# Designing a minibinder for a Streptomyces zinc ribbon domain-containing protein

Target sequence: MLTCPACHKALPGLPAHCYACHADLTPLRHLRALADHHFNQAVRAARARHWATASEHLARTLLLNPTDTEAQTLLTKVRHHQHLADRTPRQRRGRERGRGRGLSRRMRSRS

Starting binder, 86 residues: NEEDKELAEEILQAAKSLLSFASKTKKFPSGMSEKDFVSFIAEIKAARKSGKFNIKEFKKKFSSLILGFSSVINSPENRKERLKKL

The binder's first and third helices lie against a largely nonpolar target surface that includes Pro5, Leu28, Leu31, Leu63, Leu64 and Pro66. Its fourth helix and tail reach a more polar region around target Arg32, Asn40, Asp68 and Glu70.

Every structure and outcome here is a computer prediction, with no laboratory measurement behind it. Each variant changes the working design, meaning the best binder so far.

## 1. What follows from alanine 14 to methionine and lysine 85 to arginine?

The modelled interaction gets stronger, and both changes are kept. In the first helix, Ala14 only grazes target Leu31 and Leu64, whereas methionine nestles against both and Leu34. Filling this nonpolar space probably helps, since Arg85 in the tail merely approaches the like-charged target Lys77, but neither change is tested alone.

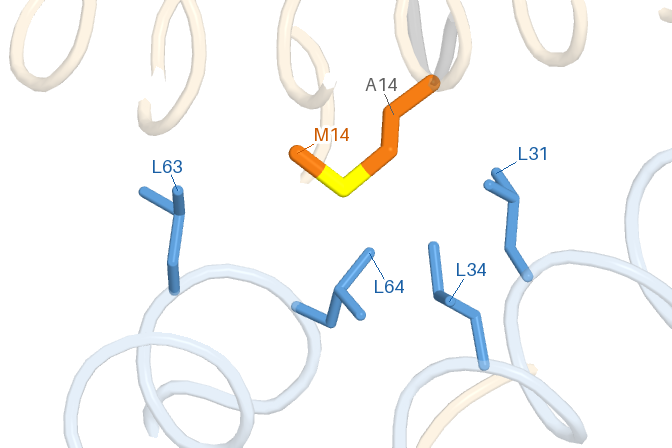
Alanine 14 to methionine beside target Leu31, Leu34, Leu63 and Leu64, with the old side chain gray, the new orange and target residues blue. Here and below, any dashes link polar atoms that lie close in one sampled model; the text goes by what most predictions agree on, which may be fewer bonds.

## 2. How do leucine 7 to tryptophan and lysine 27 to leucine fare?

They weaken the modelled interaction and are dropped. In the first helix, Trp7 keeps leucine's contact with target Arg60 and adds Ala59 and Leu63. Loop position 27 shifts from target Ala6 to Pro5, while binder Ser17 loses target Leu31. These contacts do not clearly explain the decline.

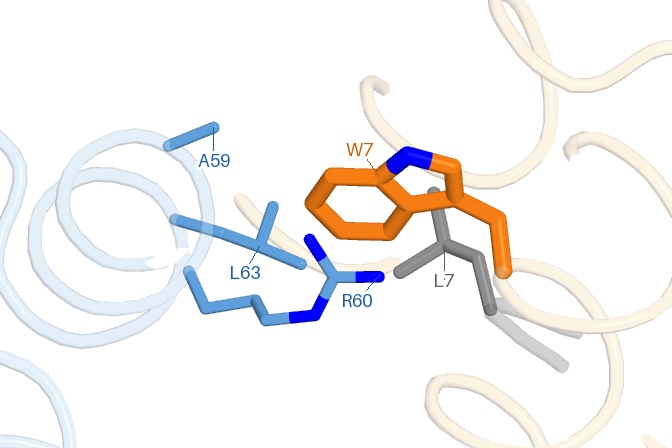
Leucine 7 to tryptophan, with target Ala59, Arg60 and Leu63.

## 3. What about glutamate 3 to aspartate and arginine 82 to lysine?

Predicted strength is about the same, so the working design stands. Position 3 remains an acid near target Glu56. In the tail, Lys82 gives up arginine's salt bridges to target Asp36, Asp68 and Glu70. Why this costs so little is unclear.

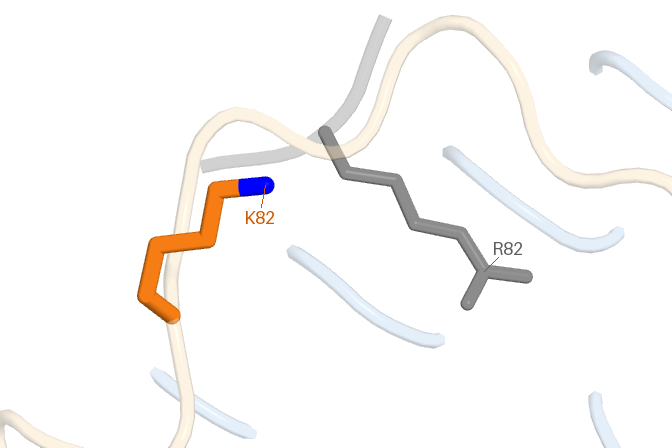
Arginine 82 to lysine, with the old binder overlaid on the new pose and no target residue near enough to draw.

## 4. What do serine 17 to isoleucine and serine 63 to lysine do?

The modelled interaction strengthens, and this variant becomes the working design. In the first helix, Ile17 retains serine's contact with target Leu31 and adds Pro27. In the third, Lys63 lies against target Leu63 and Pro66, where serine only skimmed the leucine. Both larger side chains plausibly cover more nonpolar surface.

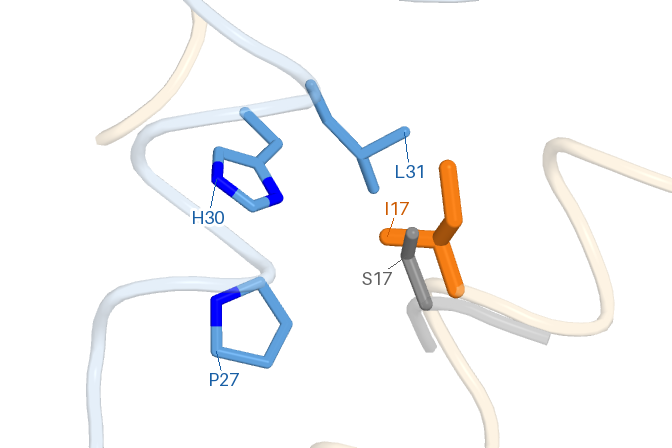
Serine 17 to isoleucine, with target Pro27, His30 and Leu31.

## 5. What comes of serine 71 to asparagine, asparagine 78 to serine, glutamate 81 to threonine and lysine 84 to leucine?

Together they give a stronger modelled interaction, and all are carried forward. In the third helix, Asn71 hydrogen-bonds to target Met1 and Thr3, where serine hardly reached Leu2. In the fourth, Ser78 loosens contact with target Asp36, while Thr81 trades salt bridges to target Arg44 and Arg47 for a hydrogen bond to Asp36. In the tail, Leu84 removes a positive charge near target Arg47 and bonds to it through the backbone. New hydrogen bonds and reduced repulsion may both contribute.

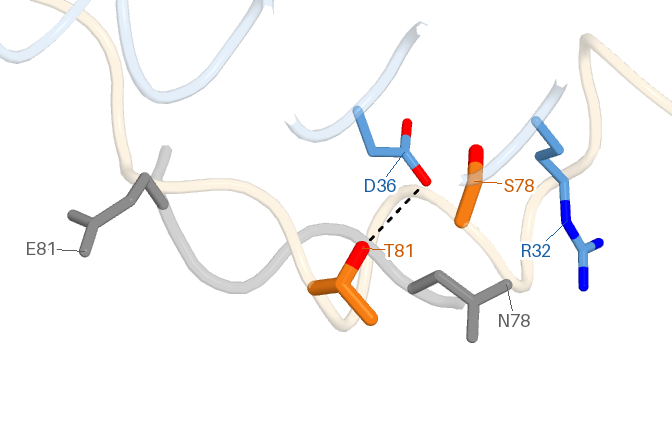
Glutamate 81 to threonine and asparagine 78 to serine, overlaid near target Arg32 and Asp36.

## 6. Do lysine 27 to arginine and lysine 59 to methionine matter?

The modelled interaction hardly moves, and neither is kept. Position 27 still touches target Ala6, and position 59, in the third helix, still touches target Leu63. The long replacements seem to do the same job as the lysines.

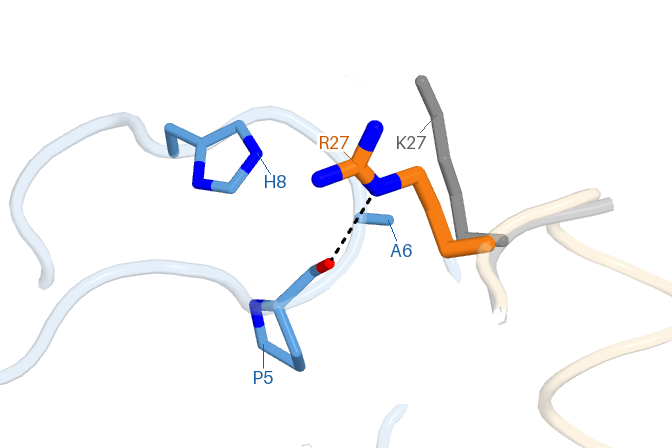
Lysine 27 to arginine, with target Pro5, Ala6 and His8.

## 7. What if proline 29 to histidine accompanies lysine 59 to methionine?

Predicted strength stays level, leaving the working design in place. Loop residue Pro29 has no lasting target contact, and histidine only brushes target Pro5. Met59 again preserves the contact with target Leu63.

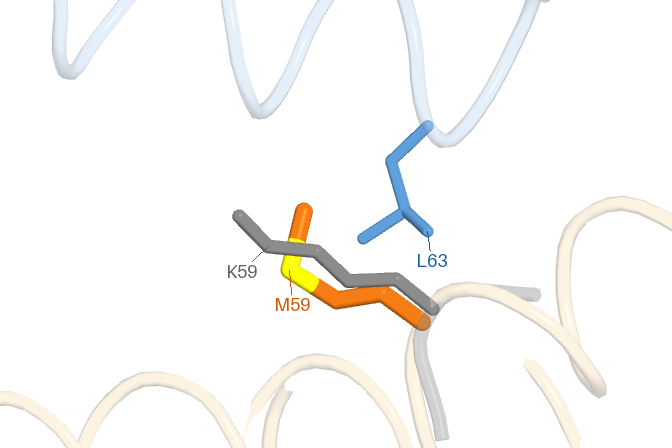
Lysine 59 to methionine, with target Leu63.

## 8. How do glutamate 3 to threonine and isoleucine 73 to threonine compare?

The modelled interaction gets weaker, so both are discarded. Thr3 removes an acid near target Glu56. In the third helix, Thr73 exchanges isoleucine's packing against target Arg32 and Asn65 for hydrogen bonds to Leu64 and Asn65, and binder Asn74 loses its bonds to target Thr67. A smaller, polar residue at 73 may unsettle this stretch.

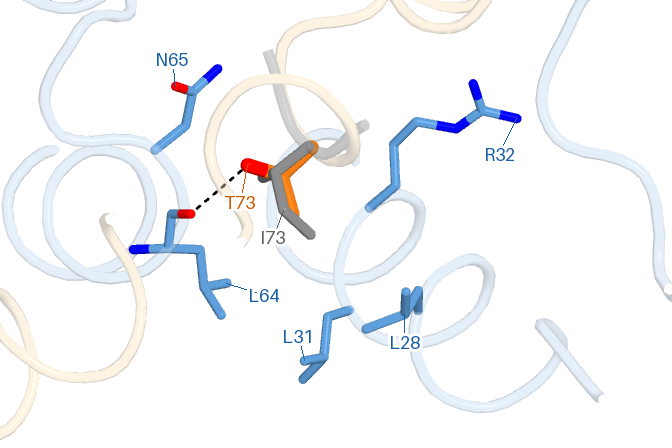
Isoleucine 73 to threonine, with target Leu28, Leu31, Arg32, Leu64 and Asn65.

## 9. What happens with phenylalanine 69 to leucine and arginine 82 to glutamate?

This variant has a weaker modelled interaction and is set aside. In the third helix, Leu69 keeps target Pro5 but loses Leu28. Glu82 forfeits the salt bridges to target Asp36, Asp68 and Glu70. Lysine loses those too without a clear penalty, so repulsion from this acidic patch is a likelier cause.

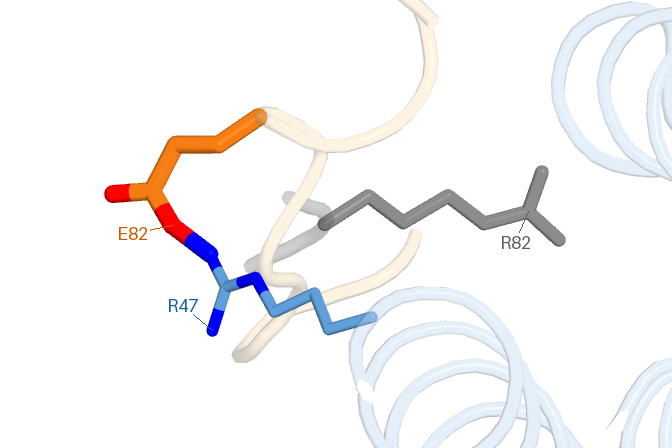
Arginine 82 to glutamate, overlaid near target Arg47.

## 10. What results from leucine 7 to tyrosine and leucine 86 to isoleucine?

The modelled interaction is much as before, and neither change is adopted. Both preserve existing contacts: position 7 with target Arg60, and the tail's tip with target Ala46, Arg47 and Trp51.

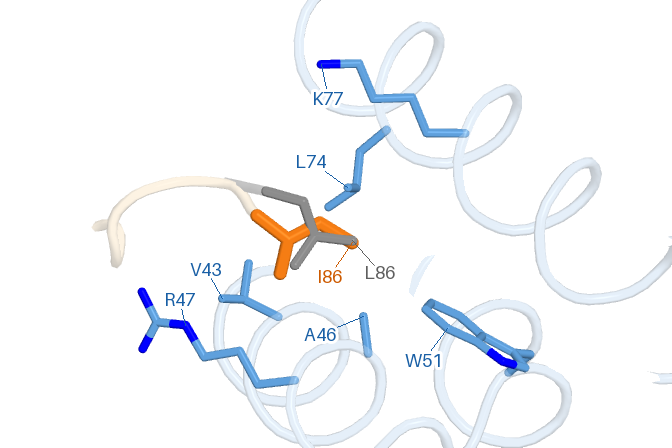
Leucine 86 to isoleucine, with target residues including Ala46, Arg47 and Trp51.

## 11. How does lysine 27 to tryptophan pair with phenylalanine 69 to leucine?

Predicted strength holds roughly steady, and the working design stays. Trp27 touches target Pro5 in place of Ala6, and Leu69 again loses target Leu28. This points toward Glu82 as the liability in variant 9, unless tryptophan compensates here.

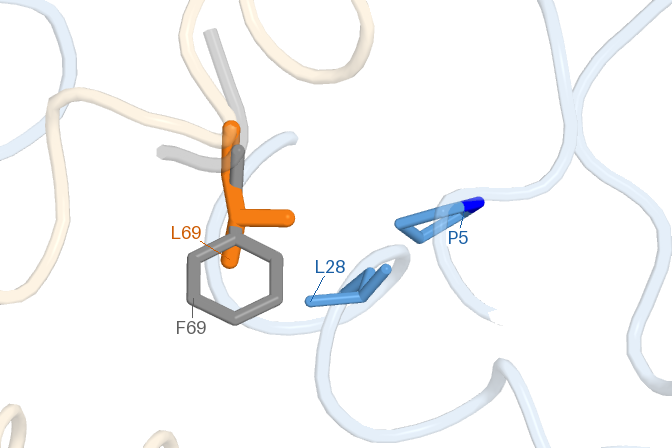
Phenylalanine 69 to leucine, with target Pro5 and Leu28.

## 12. What is the effect of isoleucine 66 to aspartate and asparagine 74 to glutamine?

The modelled interaction becomes far weaker, and the pair is dropped. In the third helix, Ile66 rests on target Leu64 and Pro66, while aspartate finds no stable partner. In the following loop, Gln74 leaves target Asn65 and Thr67 for Asp68. A charge facing nonpolar surface and rearranged hydrogen bonds could each be costly.

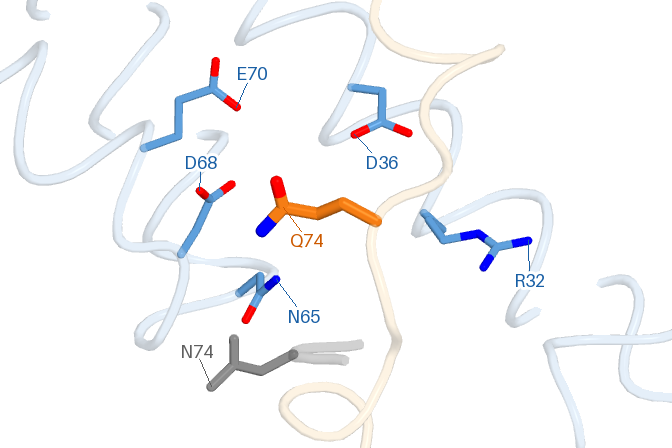
Asparagine 74 to glutamine, overlaid near target Arg32, Asp36, Asn65, Asp68 and Glu70.

## 13. What about serine 20 to tyrosine, phenylalanine 62 to histidine, asparagine 71 to isoleucine and isoleucine 73 to methionine?

Predicted strength falls sharply, and none is kept. The binder cannot be placed reliably, so its new contacts are unknown. Possible causes include disturbing Phe62 against target Leu63 and Leu64, Asn71 against target Met1 and Thr3, or Ile73 against target Arg32 and Asn65.

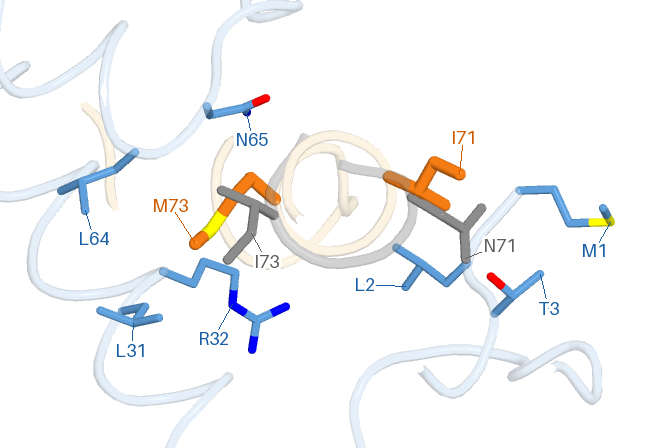
Isoleucine 73 to methionine and asparagine 71 to isoleucine, with target residues including Met1, Thr3, Arg32 and Asn65.

## 14. Where do isoleucine 17 to threonine and isoleucine 73 to glycine lead?

They lead to a much weaker modelled interaction and are discarded. Thr17 still meets target Pro27 and Leu31, but Gly73 scarcely reaches target Arg32 and Asn65, and binder Asn71, Val72 and Asn74 each lose contact with a partner. Glycine's missing side chain and added flexibility are the likelier explanation.

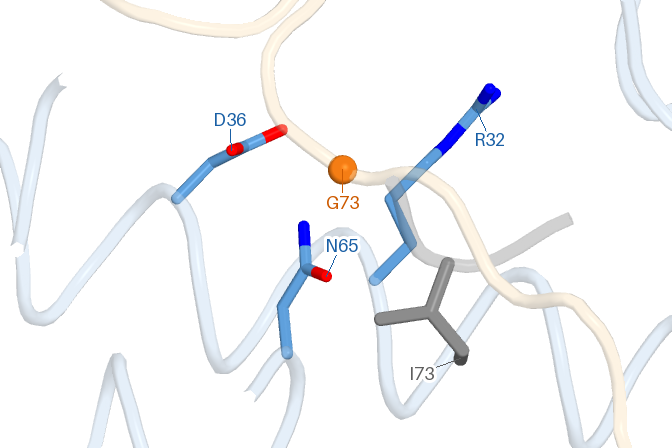
Isoleucine 73 to glycine, overlaid near target Arg32, Asp36 and Asn65.

## 15. How do glutamate 10 to glutamine, leucine 18 to tyrosine, serine 78 to histidine and arginine 79 to histidine fare?

The modelled interaction weakens greatly, so the working design remains. No dependable binding pose emerges. The changes remove the charges linking binder Glu10 to target Arg60 and binder Arg79 to target Glu70, and tyrosine may crowd the spot where Leu18 meets target Leu31. Their effects cannot be separated.

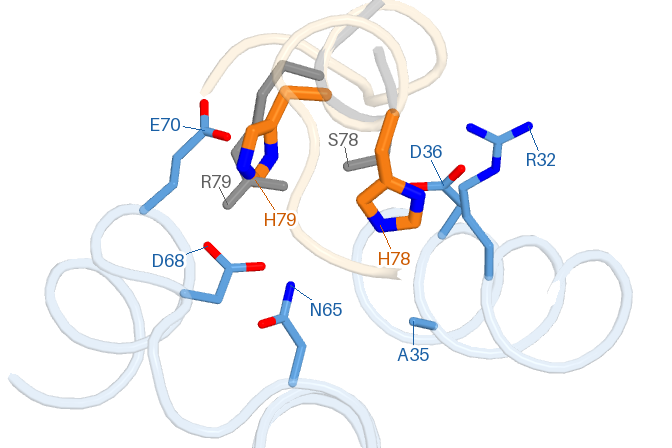
Serine 78 to histidine and arginine 79 to histidine, with target residues including Arg32, Asp36, Asp68 and Glu70.

## 16. What do serine 70 to isoleucine and valine 72 to isoleucine bring?

They bring a weaker modelled interaction and are not adopted. In the third helix, Ile70 gains target Asn65, where serine only grazed Thr67. Ile72 keeps target Pro5, Leu14 and Leu28 but loses Leu2. Binder Asn74 also loses a bond to target Thr67, and binder Glu77 its salt bridge to target Arg32, suggesting that extra bulk displaces neighbours.

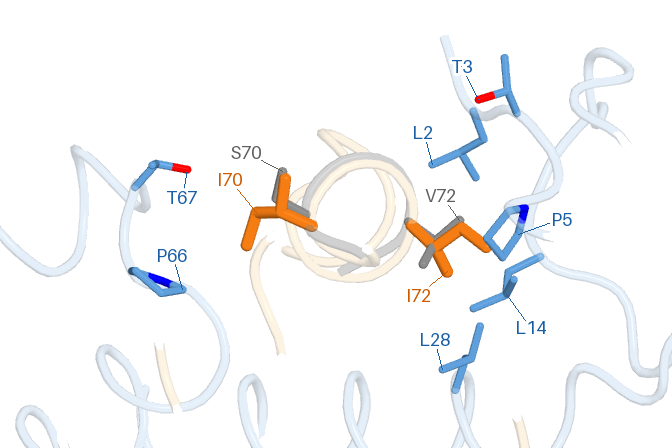
Valine 72 to isoleucine and serine 70 to isoleucine, with target residues including Leu2, Pro5, Leu14, Leu28 and Thr67.

## What does this target want from a binder?

The best design is variant 5, which includes the changes from variants 1 and 4. Its interface is confidently predicted, and its modelled interaction is far stronger than the starting binder's.

Final sequence: NEEDKELAEEILQMAKILLSFASKTKKFPSGMSEKDFVSFIAEIKAARKSGKFNIKEFKKKFKSLILGFSNVINSPESRKTRLLRL

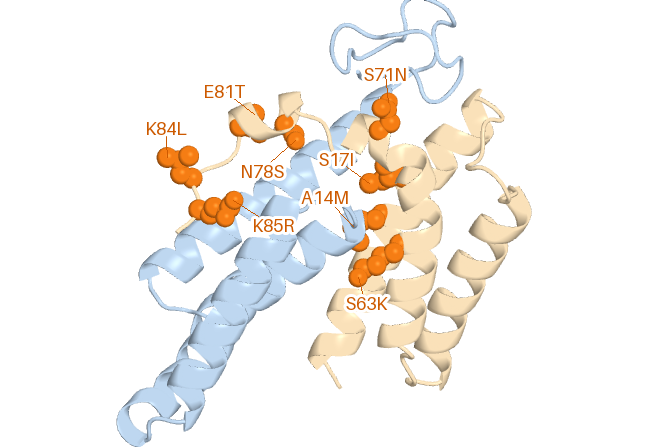
The final complex, with the target pale blue, the binder pale orange and side chains that differ from the start as orange spheres.

The predictions favor broad coverage of the target's leucines and prolines. Binder Met14, Ile17, Leu18, Phe21, Phe62, Ile66 and Val72 supply nonpolar side chains for this, joined by the long stem of Lys63. They also favor isoleucine at 73, flanked by Asn71 and Asn74, whose short amides hydrogen-bond to target Thr3 and Thr67 respectively.

Further along, the favored design matches charges, with Glu77 facing target Arg32, and Arg79, Arg82 and Arg85 facing the acidic patch around target Glu70. Lysine is tolerated at 82, and either leucine or isoleucine at 86 suits target Trp51. Binder positions 27 and 59 also allow some variety.

The predictions argue against acids at binder positions 66 and 82, replacing Ile73, lengthening Asn74, and adding bulk at 70 and 72 together. Because every variant combines changes, each of these preferences remains an inference.